Nanobody design against a bacterial GIY-YIG domain-containing protein

The starting design was a 126-residue nanobody modelled against a bacterial GIY-YIG domain-containing protein, which it met mainly through CDR1, CDR2 and a nearby framework loop. All interfaces were computer-generated, and effects on binding were predicted from them rather than measured.

Target sequence: MARRPHYHVYVIELSKDVLLEPRFRKSNPDYVEGQPCVYVGMTGLDPDVRFDKHKAGIQANRYVTKYGLRLLPDLYEGFNPMRYEDAQAREVEIGIDLRSAGFGVWQA

Starting nanobody: EVQLVESGGGLVQPGGSLRLSCAASGRSFFVYLTAWYRQAPGKGRELVAGINIYGSTYYADSVKGRFTISRDNAKNTLYLQMNSLRPEDTAVYYCAAALLFNDDLSRLRPSDVDYWGQGTLVTVSS

The predicted pose of the binder on its target:
């Protein structure tokens, strides 16, 4: 019995200060200077709630806690909500697409 | 690489409406600054409307209140709803995408565009 779709992908803008993190740079060998830096994630929560948890350090990604600026809903709202497996696939695809446009991307 | 294909052009009477579509293939289209340009006979390309990755929109003064740009990232498609059409709106309409531009959309020049569609003709004639 399939569950009702309630998973969400989301994209958070990161301060470009994240480019000072060596692991972030290493994960983004094709980064184009001047392009945005973002975190791409997936959650069973409302993305606004998930962002607030990140900023509060609750089950958080450290780059989002330290560098997170705002959600970018125009990049993801049209996909949501999804079943878990579809959200997983979409999260990967968003990361690939953003990196191909020269963005700095972090995904957990 | 992104390939852009416009559709929805045609002949329409003044006061009529058309909806243009721009389907993108390849990578996600909406990671770019995206826009509609038009080129009237004997003139250069002019920016009509644009939308950036943050969802902010720009409209040329000549189309404000009549045209609406929108996008559907799940369908990888950019739209231009054109209402209250006038003979001076007659042009070939081009879909455009620019890889990087964090500046004001009103300053997006044709030379800043990385990908163009082939265009769709809109004729507004009584």
């Amino acid at each position: 019995m399939a569950r009702r779709p309630h998973y969400h992908v989301y994209v958070i803008e990161l301060s470009k200060d994240v480019l000072l993190e060596p692991r972030f740079r290493k994960s983004n060998p094709d980064y184009v200077e001047g392009q945005p830096c973002v975190y791409v994630g997936m959650t069973g929560l409302d993305p606004d709630v998930r962002f607030d948890k990140h900023k509060a350090g609750i089950q958080a990604n450290r780059y989002v806690t330290k560098y997170g600026l705002r959600l970018l809903p125009d990049l993801y709202e049209g996909f949501n909500p999804m079943r878990y497996e579809d959200a997983q696939a979409r999260e990967v695809e968003i990361g690939i697409d953003l990196r191909s446009a020269g963005f700095g991307v972090w995904q957990a | 690489e992104v390939q852009l294909v416009e559709s929805g052009g045609g002949l329409v009477q003044p006061g009529g409406s058309l909806r243009l579509s721009c389907a993108a293939s390849g990578r996600s289209f909406f990671v770019y600054l995206t826009a509609w340009y038009r080129q009237a006979p004997g003139k250069g390309r002019e920016l009509v409307a644009g939308i950036n990755i943050y969802g902010s929109t720009y409209y040329a003064d000549s189309v404000k209140g009549r045209f609406t740009i929108s996008r559907d990232n799940a369908k990888n498609t950019l739209y231009l709803q054109m209402n209250s059409l006038r003979p001076e709106d007659t042009a070939v309409y081009y879909c455009a995408a620019a890889l990087l531009f964090n500046d004001d959309l009103s300053r997006l020049r044709p030379s800043d565009v990385d990908y163009w569609g082939q265009g769709t003709l809109v004729t507004v004639s009584s």

Numbering is sequential along each chain, not by an antibody scheme. In CDR1, Arg27 and Ser28 hydrogen-bonded to target Ser100 and Asp97, respectively, while Val31 lay against target Leu98 and Ala101. In CDR2, Ile53 met target Leu75 and Phe103, and Tyr54 met target Glu13 and Leu72. Framework Arg71 formed a salt bridge with target Asp74.

Step 1. Phe30Gln in CDR1 with Gly55Asn in CDR2 reduced predicted binding. The original residues had only grazed target Leu75 and Asp74, and the variant could not be placed reliably. Polar glutamine may have suited the leucine's surroundings poorly, but the two effects were not separated.

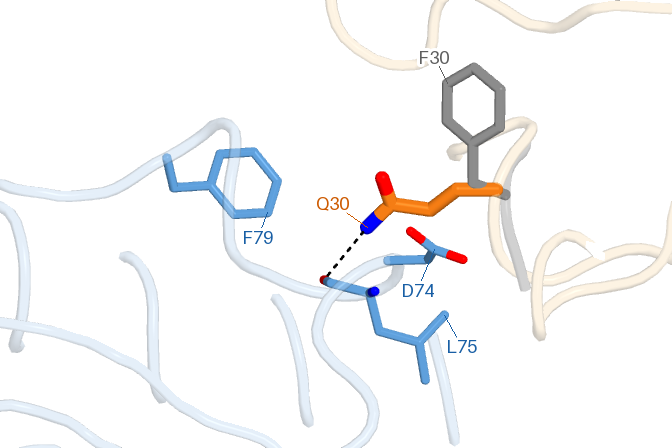
Binder Phe30Gln near target Asp74, Leu75 and Phe79, with the old side chain gray, the new one orange and target residues blue. Only one of the repeated predictions is pictured each time, with dashes for its possible hydrogen bonds; some don't hold up in repeat predictions, and the text doesn't count them.

Step 2. Tyr54Asp in CDR2 with Leu100Lys in CDR3 was predicted to be deleterious. Tyr54 had hydrogen-bonded to target Glu13 and rested on target Leu72, whereas Leu100 only brushed target Gln35. No dependable pose emerged, but aspartate would remove the ring and bring a negative charge toward a glutamate.

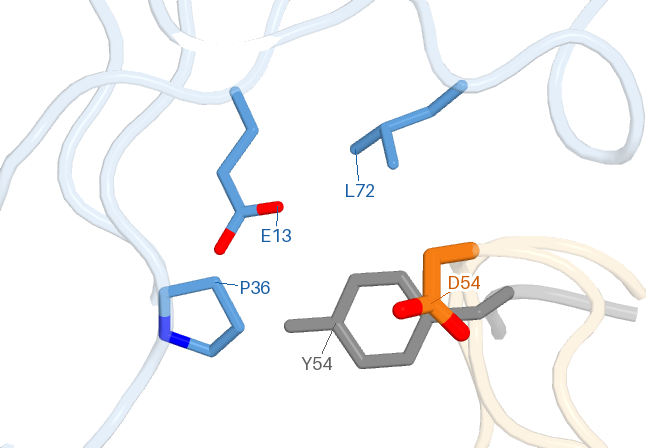
Binder Tyr54Asp beside target Glu13, Pro36 and Leu72.

Step 3. With Val31Met in CDR1 and Ile53Lys in CDR2, predicted affinity decreased. The old side chains had covered target Leu98, Ala101, Leu75 and Phe103. The variant's placement was uncertain; this nonpolar surface may have disfavored lysine's charge, methionine's length or both.

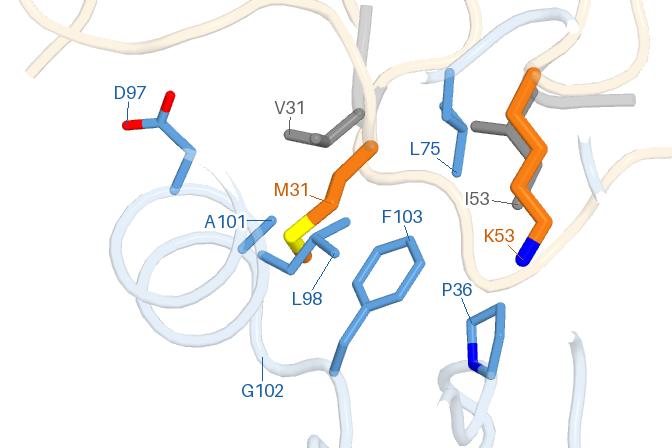
Binder Val31Met and Ile53Lys, laid onto the earlier design's pose, near target Leu75, Leu98, Ala101 and Phe103.

Step 4. Ser28Arg and Tyr54His together lowered predicted affinity. Both replaced hydrogen-bonding residues, the partners of target Asp97 and Glu13, respectively. Without a trustworthy pose, it was unclear whether the new side chains could stand in for them.

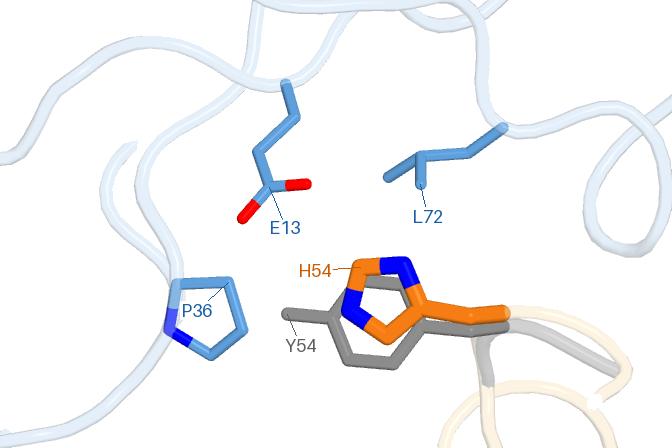
Binder Tyr54His beside target Glu13, Pro36 and Leu72.

Step 5. Phe30Tyr alone was predicted to be neutral. Where phenylalanine had skimmed target Leu75, tyrosine lay against target Leu75, Phe79 and Asp97 and hydrogen-bonded to the aspartate. The cost of stripping water from the hydroxyl may have offset these contacts. The starting design remained the current lead.

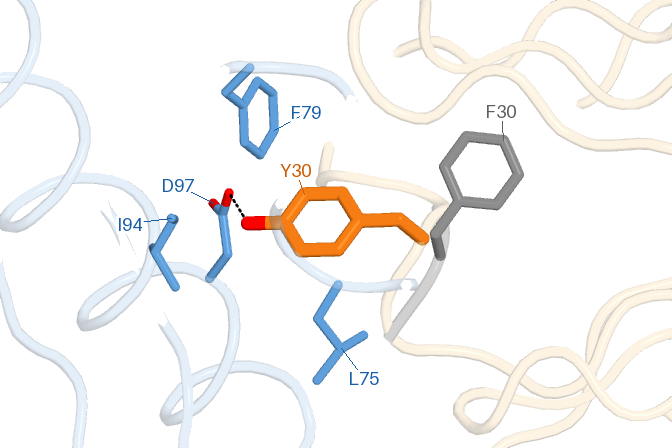
Binder Phe30Tyr among target Leu75, Phe79, Ile94 and Asp97.

Step 6. Gly55His in CDR2 with Leu99Val in CDR3 improved predicted binding. His55 reached target Asp74 with a hydrogen bond and side-chain packing that glycine could not supply. The Val99 backbone hydrogen-bonded to target Gln35, which leucine had scarcely reached, while binder Asn73 lost its contact with target Phe79. Either replacement could have supplied the gain, and both entered the current lead.

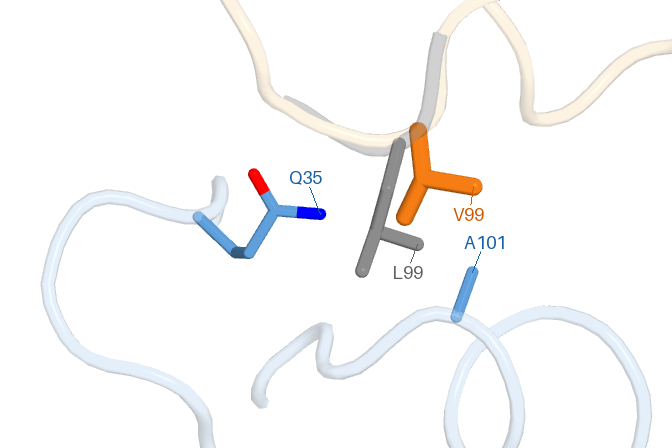
Binder Leu99Val near target Gln35 and Ala101.

Step 7. Ser28Leu in CDR1 was predicted to be deleterious. Serine had rested against target Asp97, and the leucine variant had no reliable placement. The loop, as it then stood, may have accommodated the larger side chain poorly.

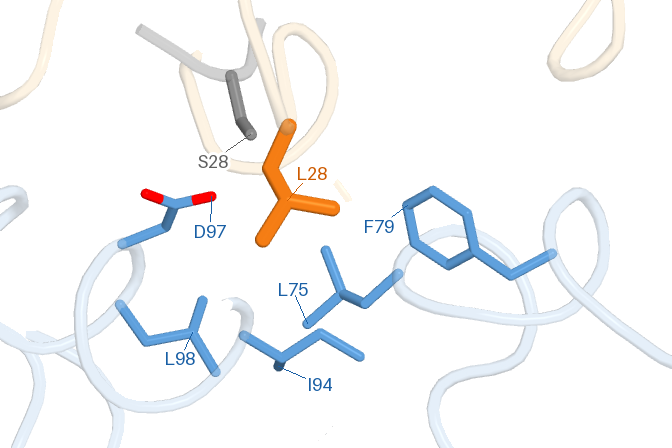
Binder Ser28Leu near target Phe79, Ile94 and Asp97.

Step 8. With Phe29Ile in CDR1, predicted affinity increased, and the replacement was kept. Neither side chain touched the target consistently, so contacts did not explain the gain. An effect on the shape of CDR1 was one possibility.

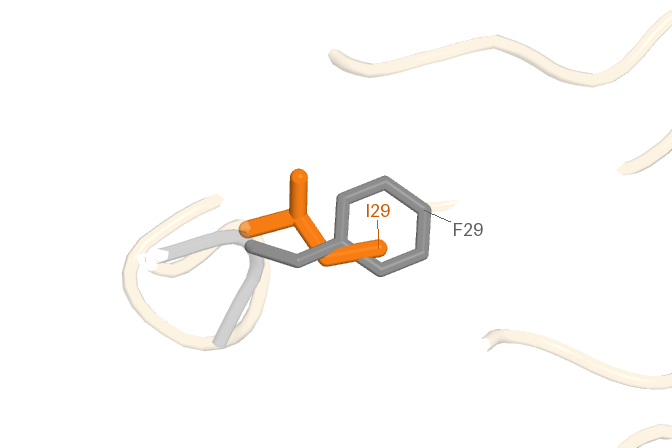
Binder Phe29Ile, with no target residue close enough to be drawn.

Step 9. Ser28Leu with Thr34Asn, both in CDR1, greatly improved predicted binding and gave the new current lead. Serine had by then only grazed target Asp97; Leu28 hydrogen-bonded to it through the backbone and lay along the target helix at Glu93 and Ile94. Binder Phe30 also reached target Ile94, Tyr54 reached target Pro36, and Asn73 bonded to the backbone of target Leu75. Binder Ile53 left target Pro36, and the Arg71 salt bridge was lost. Position 34 made no steady contact before or after. Given step 7, Ile29, Asn34 or both may have helped the loop present leucine to the helix.

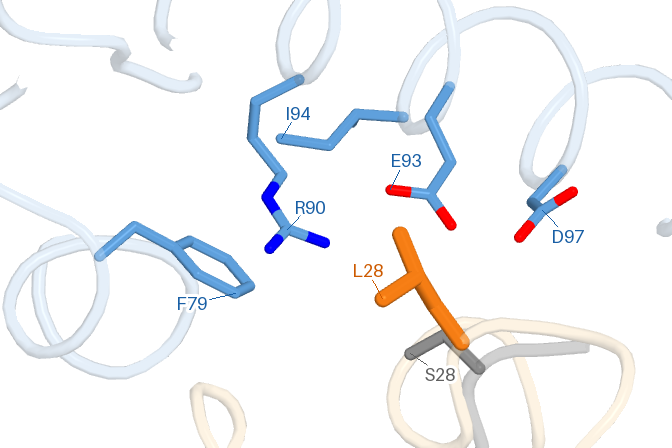
Binder Ser28Leu near target Glu93, Ile94 and Asp97.

Step 10. Phe30Tyr with Leu100Lys sharply decreased predicted affinity. Tyr30 kept target Leu75 and Phe79 but lost Ile94, and binder Leu28 came away from target Glu93 and Ile94. Lys100 remained at the margin, near target Gln35. A new salt bridge from binder Arg27 to target Asp97 apparently could not compensate for the lost nonpolar packing.

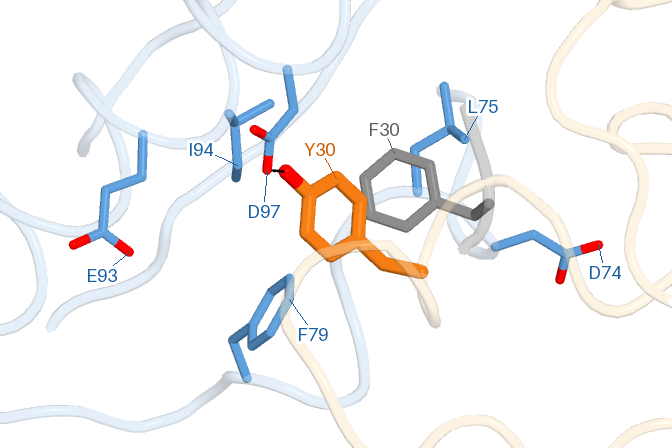
Binder Phe30Tyr near target Leu75, Phe79, Ile94 and Asp97.

Step 11. Leu28Arg alone was predicted to be strongly deleterious. Arginine exchanged leucine's contacts with target Glu93, Ile94 and Asp97 for one with target Phe79, and came close to target Arg90. Binder Phe30 also lost target Ile94. Poorer packing and repulsion between the positive charges probably both contributed.

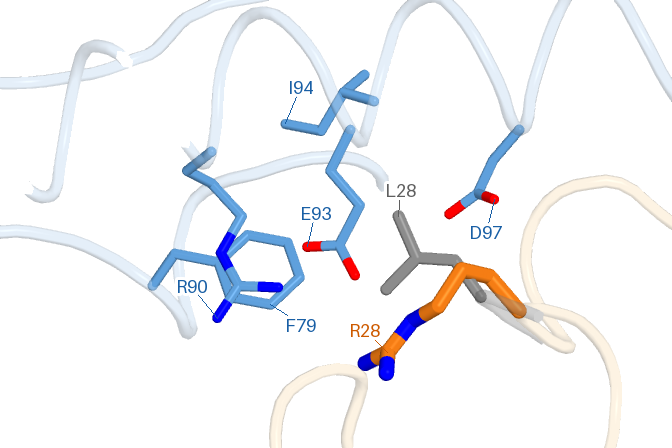
Binder Leu28Arg near target Phe79, Arg90, Glu93 and Ile94.

Step 12. The reversions Leu28Ser and His55Gly greatly reduced predicted binding. Serine hydrogen-bonded to target Asp97 but no longer covered target Glu93 and Ile94, while glycine gave up the hydrogen bond and packing at target Asp74. Binder Arg71 regained its salt bridge, as it had in step 11, without rescuing the design.

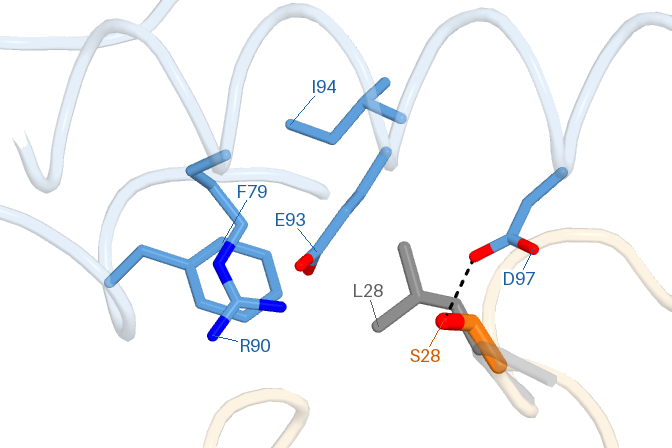
Binder Leu28Ser beside target Glu93, Ile94 and Asp97.

Step 13. With Phe30Trp in CDR1 and Phe101Tyr in CDR3, predicted affinity fell steeply. Tryptophan retained target Leu75 and Ile94 but traded Phe79 for Leu98. Binder Tyr101 kept the backbone hydrogen bond to target Gln35 and the contact with target Pro36, adding packing against the glutamine. The larger ring at position 30 may have fitted less well, although the contacts did not explain so large a drop.

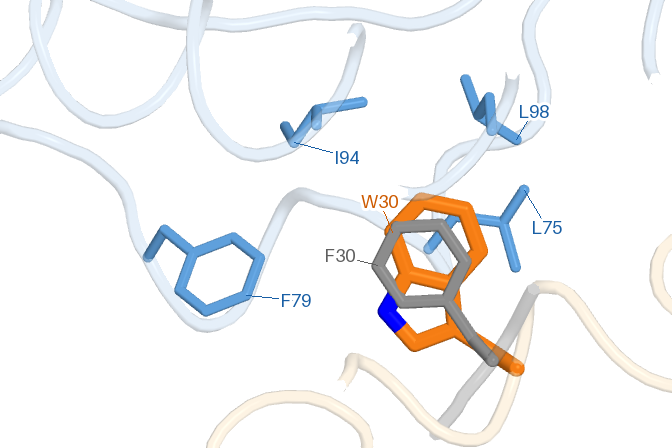
Binder Phe30Trp among target Leu75, Phe79, Ile94 and Leu98.

Step 14. Leu33Thr in CDR1 with Asn52His in CDR2 was predicted to be beneficial, and both joined the current lead. Neither position held a steady target contact before or after, but binder Arg27 gained a salt bridge with target Asp97. This suggested an indirect adjustment of the loops, which could not be assigned to either replacement.

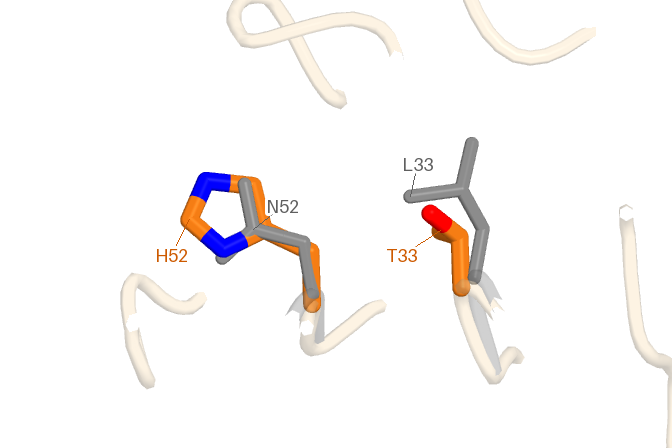
Binder Leu33Thr and Asn52His, with no target residue close enough to be drawn.

Step 15. Tyr54Asn and His55Gln in CDR2 left predicted binding greatly reduced. Tyrosine had covered target Glu13, Pro36 and Leu72, and histidine had leaned on target Asp74. The variant gave no convincing pose; the two amides probably lacked the broad packing surfaces of the rings.

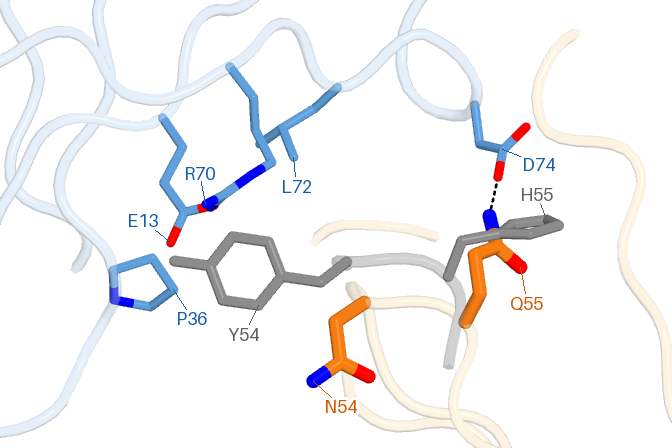
Binder Tyr54Asn and His55Gln near target Glu13, Pro36, Leu72 and Asp74.

Step 16. Tyr54Asp with His55Gly was predicted to be highly deleterious. Asp54 kept none of tyrosine's contacts, perhaps because it was short and repelled by target Glu13, and Gly55 hardly reached target Asp74. Binder Phe101 also lost its hold on target Gln35 and Pro36. New packing by binder Ala74 and Leu100 did not make up the difference.

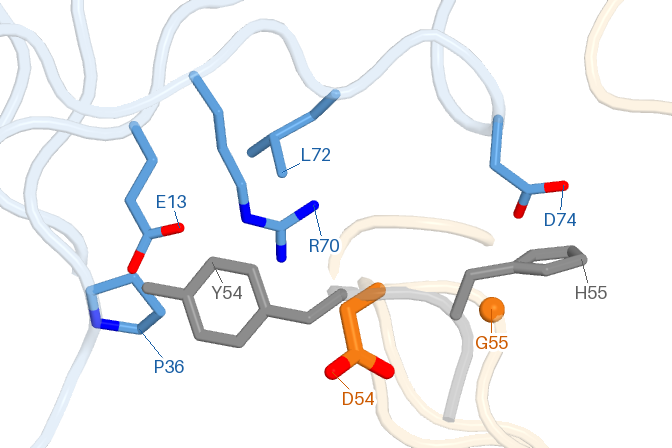
Binder Tyr54Asp and His55Gly near target Glu13, Pro36, Leu72 and Asp74.

Step 17. Leu28Ser with Val99Leu caused a large decrease in predicted affinity. Leu28 had spanned target Glu93, Ile94 and Asp97, while Val99 had engaged target Gln35 and Ala101. The variant could not be positioned with confidence. As in step 12, the result was consistent with a need for Leu28, but a second reversion clouded the attribution.

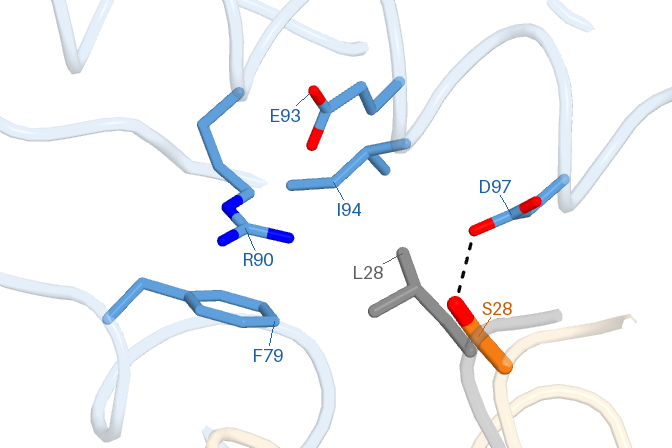
Binder Leu28Ser near target Glu93, Ile94 and Asp97.

Step 18. With Leu28Arg and Leu100Lys, predicted binding was much reduced. Arg28 touched target Phe79 and Asp97 but left Glu93 and Ile94, again approaching the like charge of target Arg90. Binder Arg27 lost its salt bridge, and Lys100 only brushed target Gln35. Step 11 suggested that the arginine could account for much of the loss.

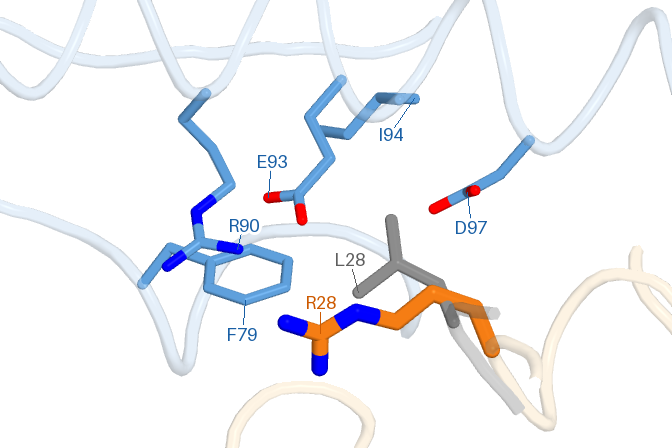
Binder Leu28Arg near target Phe79, Arg90 and Asp97.

Step 19. Phe30Ile with Tyr54Arg strongly decreased predicted affinity. The pair removed one ring from target Leu75, Phe79 and Ile94 and another from target Glu13, Pro36 and Leu72. No reliable pose was obtained. Isoleucine may have lacked the reach, and any attraction between arginine and the glutamate was apparently insufficient.

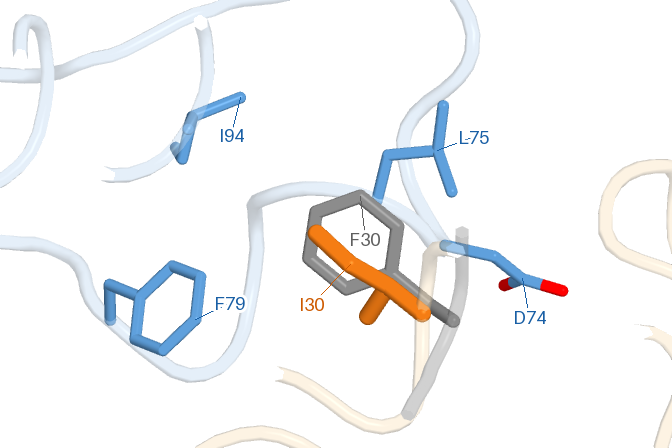
Binder Phe30Ile near target Leu75, Phe79 and Ile94.

The best design was the one from step 14, with a confidently modelled interface and predicted binding far better than at the start. It carried Ser28Leu, Phe29Ile, Leu33Thr, Thr34Asn, Asn52His, Gly55His and Leu99Val.

Final nanobody: EVQLVESGGGLVQPGGSLRLSCAASGRLIFVYTNAWYRQAPGKGRELVAGIHIYHSTYYADSVKGRFTISRDNAKNTLYLQMNSLRPEDTAVYYCAAAVLFNDDLSRLRPSDVDYWGQGTLVTVSS

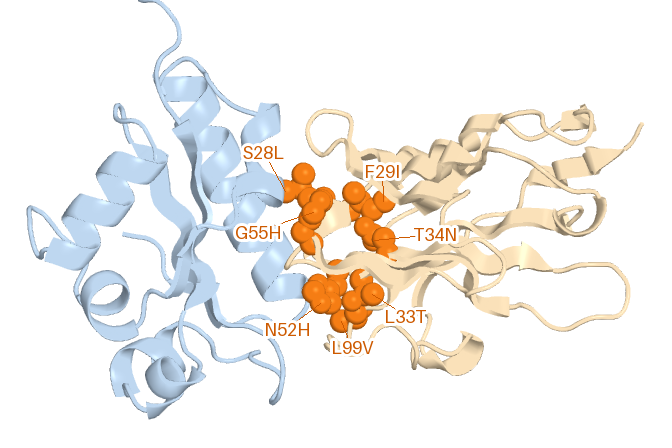
The whole final complex, with the target pale blue, the binder pale orange and side chains that differ from the start as orange spheres.

Against this target, the predictions favored nonpolar CDR1 side chains on the helical surface: Leu28 along target Glu93, Ile94 and Asp97, Phe30 among target Leu75, Phe79 and Ile94, and compact Val31 at target Leu98 and Ala101. Beside them, Arg27 supplied a positive partner for target Asp97. In CDR2, they favored nonpolar Ile53 on target Leu75 and Phe103, aromatic Tyr54 across target Glu13, Pro36 and Leu72, and His55 against target Asp74. In CDR3, Val99 and Phe101 combined nonpolar packing with backbone hydrogen bonds to target Gln35. Most of these preferences rested on paired replacements or modelled contacts alone. Residues away from the interface also mattered, since Leu28 appeared in an improved design only alongside Ile29 and Asn34.

The predictions disfavored arginine at binder position 28, near target Arg90, as well as variants that put lysine at 53, replaced Tyr54 or returned His55 to glycine. No variant with a substitute for Phe30 improved predicted binding, and extra hydrogen bonds or salt bridges did not appear worth the loss of nonpolar packing around target Ile94.